Learning from edits to a ferredoxin minibinder

The target is the ferredoxin subunit of a non-heme iron oxygenase from Hydrogenophaga, and the binder is an 81-residue miniprotein. Every structure and binding effect here is computed, not measured.

Target sequence: MVMKQLGPVGGFAPGTVTQVWVDDEPVAVFHLDDGRLCATSDQCTHGNGLLSDGFLCGSEIECPLHQGRFDVVTGRAVGVPCTQDVRTFALSVDDGVLWLHTQEATP

Starting binder: QPSSYGVYSITLDADNVVTIRALGEDYRFRIRPAFRARFQRALEFMGDSREDVKRALRKLKNMGLTPEERKEARDLYRLLQ

The binder sits with its second and third helices against the target's strands and loops. Its L57, R58, K61, A73, R74 and Y77 gather around target F55. Binder K61, N62, R70 and Q81 hydrogen-bond to the target's backbone, while R70 and R78 form salt bridges with target D33 and E62, respectively.

Edits are always in the binder, and target residues are marked as such. Each variant is built on and compared with the baseline, the best design so far.

1. Is K71->Q a predicted upgrade over the baseline for binding? Result: No, it's a large downgrade. K71, on helix 3, only grazes target C57, yet with glutamine the binder has no reliable placement. So faint a contact does not explain so large a loss.

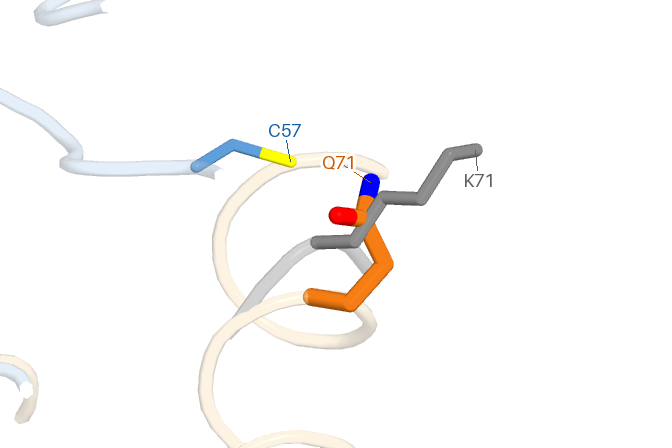
K71->Q near target C57, with the old side chain gray, the new one orange and target residues blue. Throughout, dashed lines are the polar contacts of just the one model drawn; some don't hold up in repeat predictions, and the text doesn't count them.

2. Suppose N62->Q were present. Would the design be predicted to bind more poorly? Result: Yes, much more poorly. N62, on helix 2, rests against target T16 and hydrogen-bonds to the backbone of target V17. The variant yields no trustworthy complex. Glutamine keeps the amide but adds a carbon, so this bond probably depends on reach.

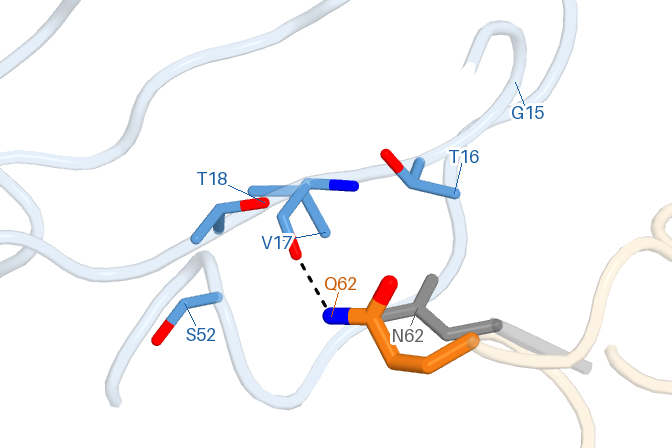
N62->Q beside target T16, V17 and their neighbors.

3. How would R70->E + K71->Y + R74->E change modelled engagement with the target? Result: It weakens engagement sharply, leaving the docking uncertain. On helix 3, R70 hydrogen-bonds to the backbone of target G15 and L56 and pairs with target D33, while R74 lies across target F55, C57 and E62. Glutamates would bring negative charge toward acidic residues, a plausible cause, though the tyrosine may also contribute.

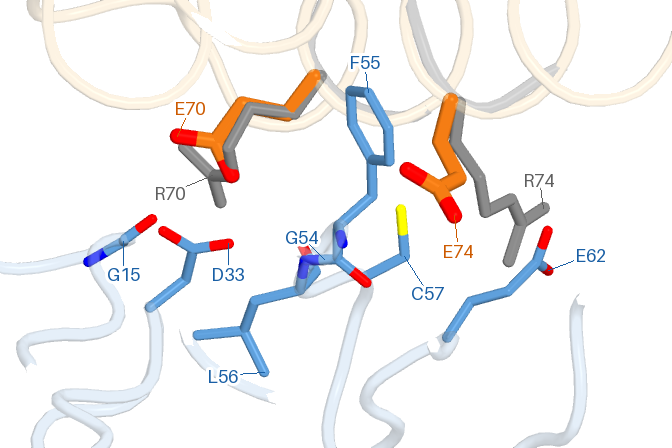
R70->E and R74->E overlaid on the baseline pose, near target D33, F55 and E62.

4. Up, down or flat: where does predicted binding go with N62->Q + R74->P + Q81->N? Result: Far down, with no dependable binding geometry. N62->Q is already damaging alone. Proline may also distort helix 3, and the shorter asparagine may miss the bond that the terminal Q81 makes to the backbone of target P64.

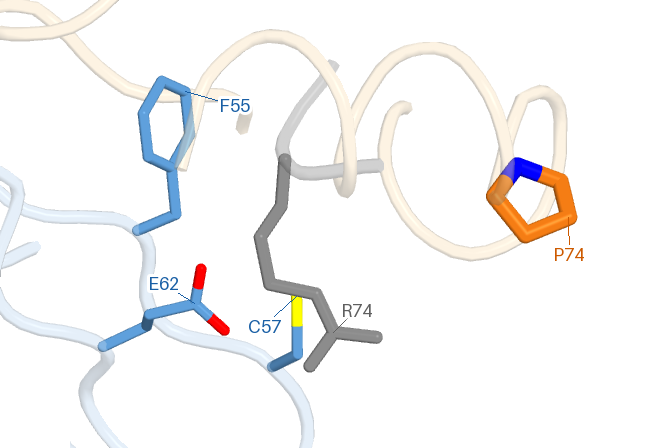
R74->P overlaid on the baseline pose, beside target F55, C57 and E62.

5. Should the R74->L + Y77->V + Q81->K variant be expected to bind worse than the baseline? Result: Yes, far worse, and its position on the target is unresolved. R74 and Y77 both cover target F55, and Y77 also meets target P64. Smaller side chains may leave that surface exposed, but their effect cannot be separated from replacing the Q81 amide.

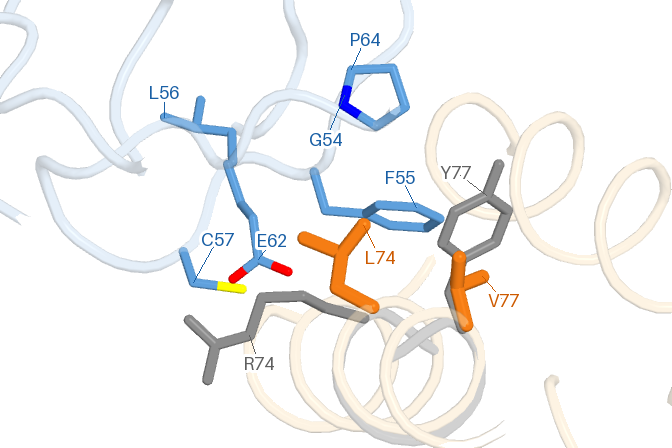
R74->L and Y77->V overlaid on the baseline pose, near target F55, E62 and P64.

6. What's the likely effect of K61->E? Result: A large predicted loss in binding, with no convincing complex. K61, on helix 2, lies along target D53, G54 and F55 and hydrogen-bonds to the backbone of target S52 and G54. Glutamate cannot donate those bonds and would probably be repelled by target D53.

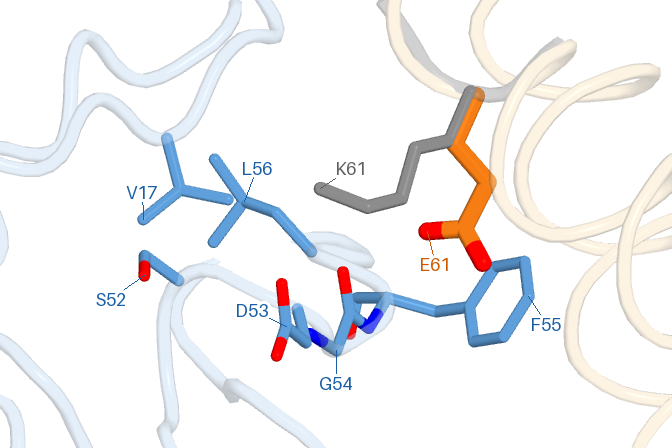
K61->E overlaid on the baseline pose, beside target S52, D53, G54 and F55.

7. Does L57->T + N62->D count as a predicted upgrade? Result: No, it's a downgrade. On helix 2, L57 leans on target F55, whereas the smaller threonine only brushes it. D62 gives up the contact with target T16 and the bond to target V17, which it now just skims. Aspartate has asparagine's shape but lacks its hydrogen-bond donor, which may matter here. Either edit could account for the decline.

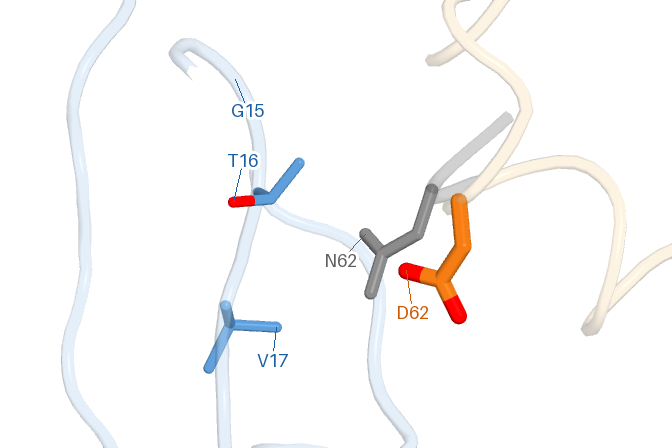
N62->D beside target G15, T16 and V17.

8. Suppose the binder carried K59->V + A73->L + L79->A. Would its predicted binding be poorer? Result: Yes, poorer. Positions 59 and 79 have no lasting target contact before or after, and L73 touches target F55 as alanine does. However, R58 loses target F55, N62 loses its bond to target V17, and Y77 loses target P64. The bulkier leucine may wedge the surfaces apart, though it is not tested alone.

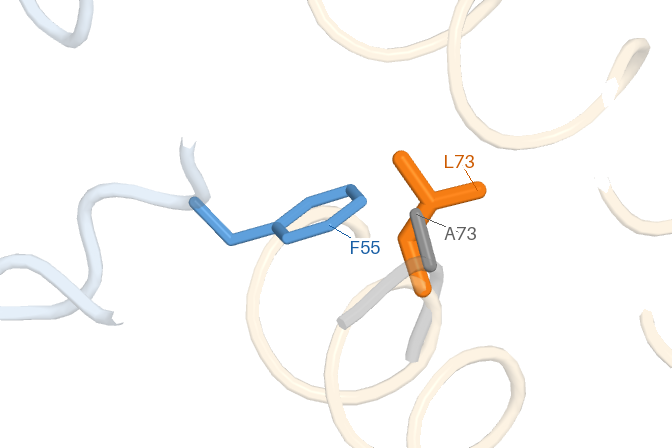
A73->L next to target F55.

9. How would K61->Q + R78->K alter computed engagement? Result: It weakens engagement greatly, and the binder finds no clear seat. Glutamine lacks the charge and reach that K61 brings to the backbone around target D53. R78, on helix 3, contacts target Q67 and forms a salt bridge with target E62, despite the like charge of target R69 nearby. Lysine keeps that charge with a different shape, so either edit may be responsible.

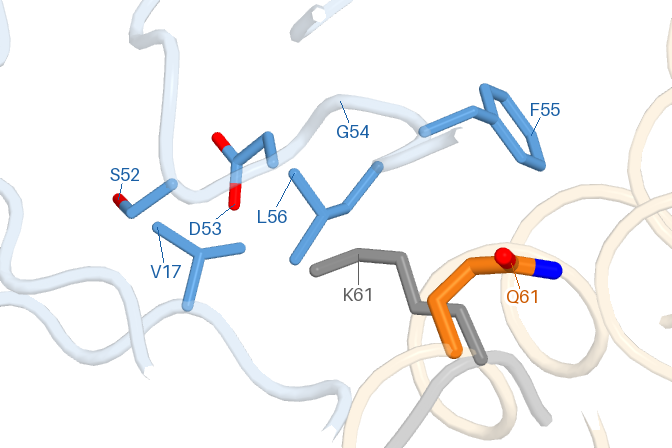
K61->Q beside target S52, D53, G54 and F55.

10. Does R74->K send predicted binding up, down or leave it flat? Result: Steeply down, with no credible docked arrangement. Since the charge is preserved, charge alone seems insufficient. Arginine's length and broad, flat tip probably suit the surface formed by target F55, C57 and E62.

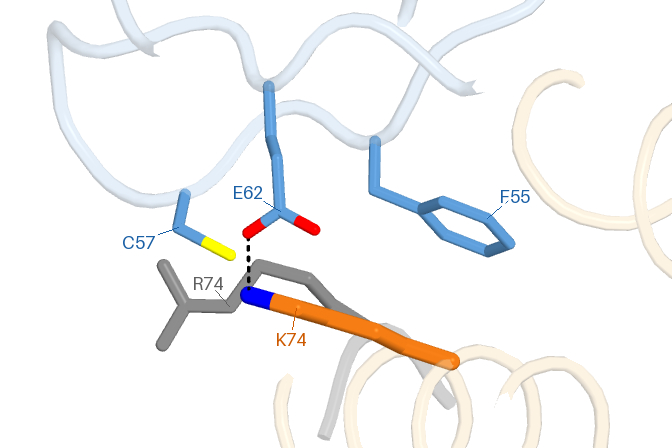
R74->K beside target F55, C57 and E62.

11. Would we expect the R58->F variant to bind worse than the baseline? Result: Yes, much worse, and the complex becomes uncertain. R58, on helix 2, rests against target F55. Another aromatic ring might seem a natural partner, but a flexible, charged chain may better suit this spot near target D53.

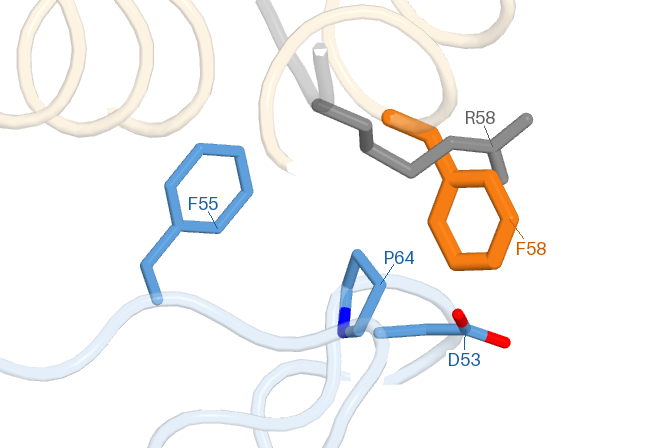
R58->F near target D53, F55 and P64.

12. What is K59->V + L60->V likely to do? Result: It brings a predicted gain in binding, and this variant becomes the baseline. Neither helix 2 position holds a steady contact with the target, before or after, so contacts do not explain the gain. The valines may subtly change how the helix sits within the binder.

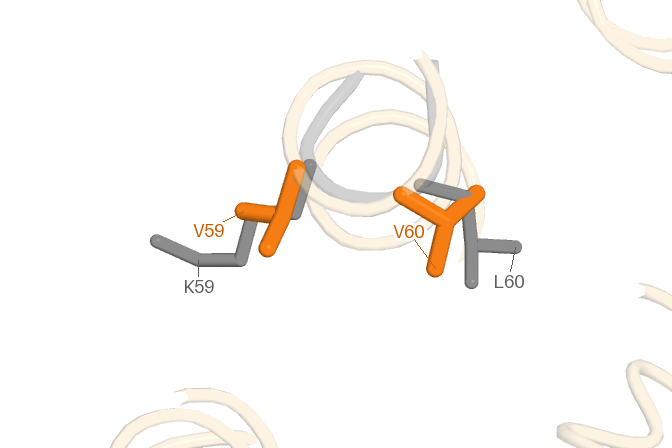
K59->V and L60->V, with no target residue close enough to be drawn.

13. Is R58->N + R74->H an upgrade in computed binding? Result: No, it's a major downgrade, without a well-defined complex. In this baseline R58 only skims target D53 and F55, while R74 still spans target F55, C57 and E62. Both replacements are shorter and largely uncharged. Given variant 10, losing R74 could be enough, but neither edit is isolated.

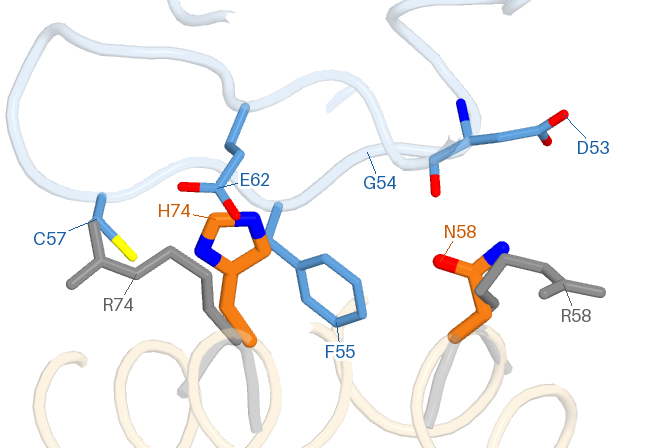
R58->N and R74->H overlaid on the baseline pose, near target D53, F55 and E62.

14. Suppose Q81->V were introduced. Would the model show a poorer binder? Result: Yes, a far poorer one, with no settled placement. Valine's side chain cannot reproduce the hydrogen bond from Q81 to the backbone of target P64. In this baseline, apparently, nothing makes up for it.

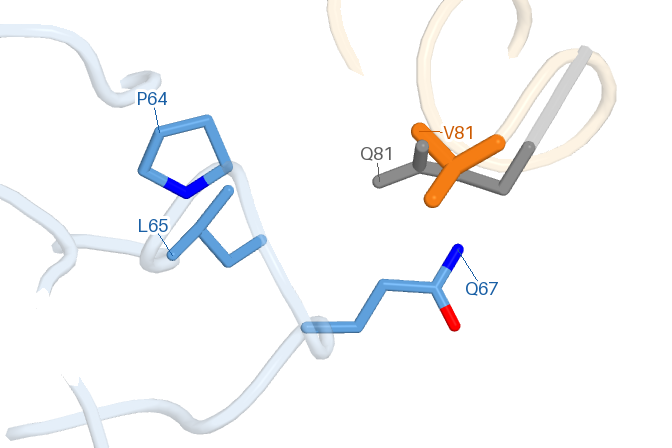
Q81->V overlaid on the baseline pose, near target P64, L65 and Q67.

15. How would F35->Y + D48->G + Q81->V change predicted engagement? Result: It strengthens engagement, and all three edits carry forward. V81 trades the bond to target P64 for packing against target Q67, and R58 settles against target D53. Y35, on helix 1, newly grazes target A13, while loop position 48 remains without steady contact. Since Q81->V alone is harmful, the gain appears to need one or both companions, perhaps through a small adjustment of the fold.

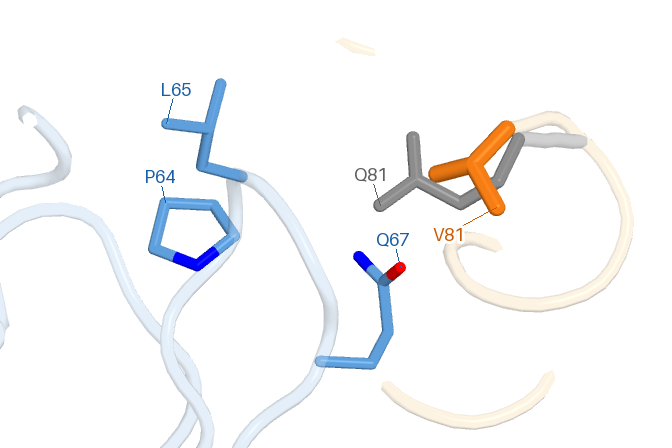
Q81->V beside target P64, L65 and Q67.

16. Up, down or flat: what is the prediction for K71->I? Result: Up, and this variant is the new baseline. Where lysine only brushes target C57, isoleucine nestles against it. A branched, nonpolar side chain probably suits the cysteine better than lysine or the polar glutamine of variant 1.

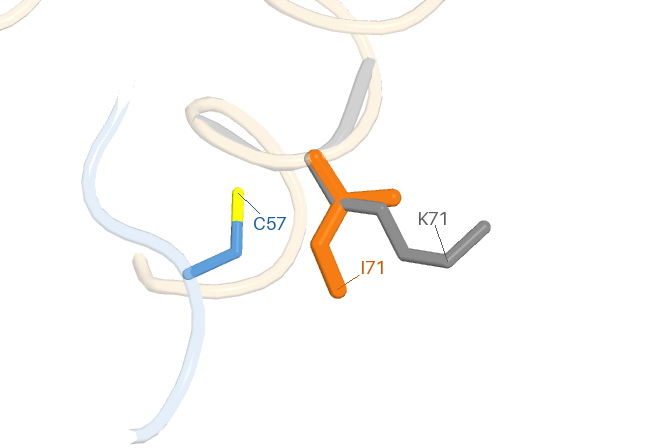
K71->I next to target C57.

17. Should N62->T + I71->L + R74->M be expected to bind worse than the baseline? Result: Yes, far worse, with no reliable fit to the target. Threonine lacks the amide that bonds to target V17, leucine reshapes the contact with target C57, and methionine removes the charge beside target E62. With positions 62 and 74 both sensitive, this says little about leucine itself.

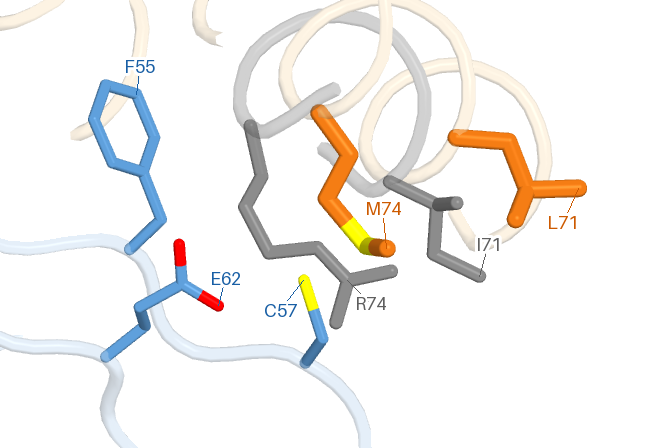
I71->L and R74->M overlaid on the baseline pose, near target F55, C57 and E62.

18. What's the likely effect of K61->E on the present baseline? Result: Again a large predicted loss, with the docking left in doubt. K61 still bonds to the backbone of target S52 and G54, and the edits gained since variant 6 evidently cannot offset an acid beside target D53.

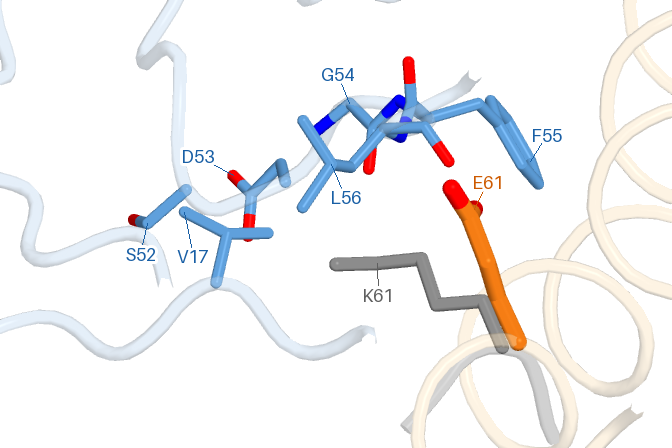
K61->E overlaid on the baseline pose, near target S52, D53, G54 and F55.

The best design overall is variant 16, which carries F35->Y + D48->G + K59->V + L60->V + K71->I + Q81->V. It is predicted to bind far better than the start, with a confidently modelled interface.

Final binder: QPSSYGVYSITLDADNVVTIRALGEDYRFRIRPAYRARFQRALEFMGGSREDVKRALRVVKNMGLTPEERIEARDLYRLLV

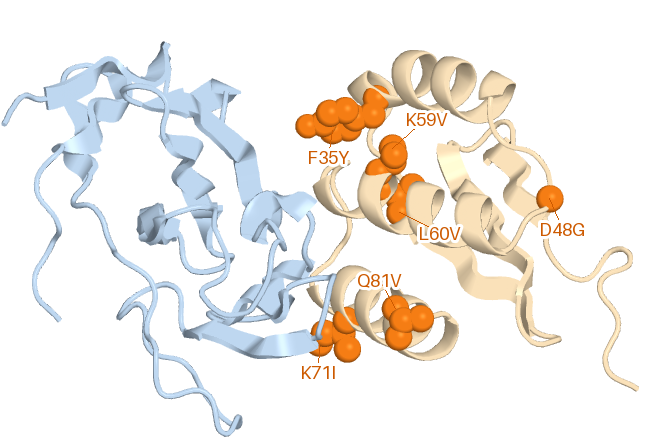
The final complex, with the target pale blue, the binder pale orange and side chains that differ from the start as orange spheres.

The predictions favor a binder that surrounds target F55 and hydrogen-bonds to the exposed backbone nearby. Single edits give the clearest support for arginine at binder positions 58 and 74, lysine at 61 beside target S52 to G54, asparagine at 62 for target V17, and isoleucine at 71 against target C57. Combined edits suggest, less firmly, keeping L57, a small A73 and an aromatic Y77 around target F55, with R70 and R78 facing target D33 and E62.

Valine at 81 is favored only with its companion edits at 35 and 48, and the valines at 59 and 60 are supported as a pair. The predictions argue against putting acids near the target's acidic residues, adding an aromatic ring at 58, and assuming that a similar side chain will do: even N62->Q and R74->K are computed to cost a great deal of binding.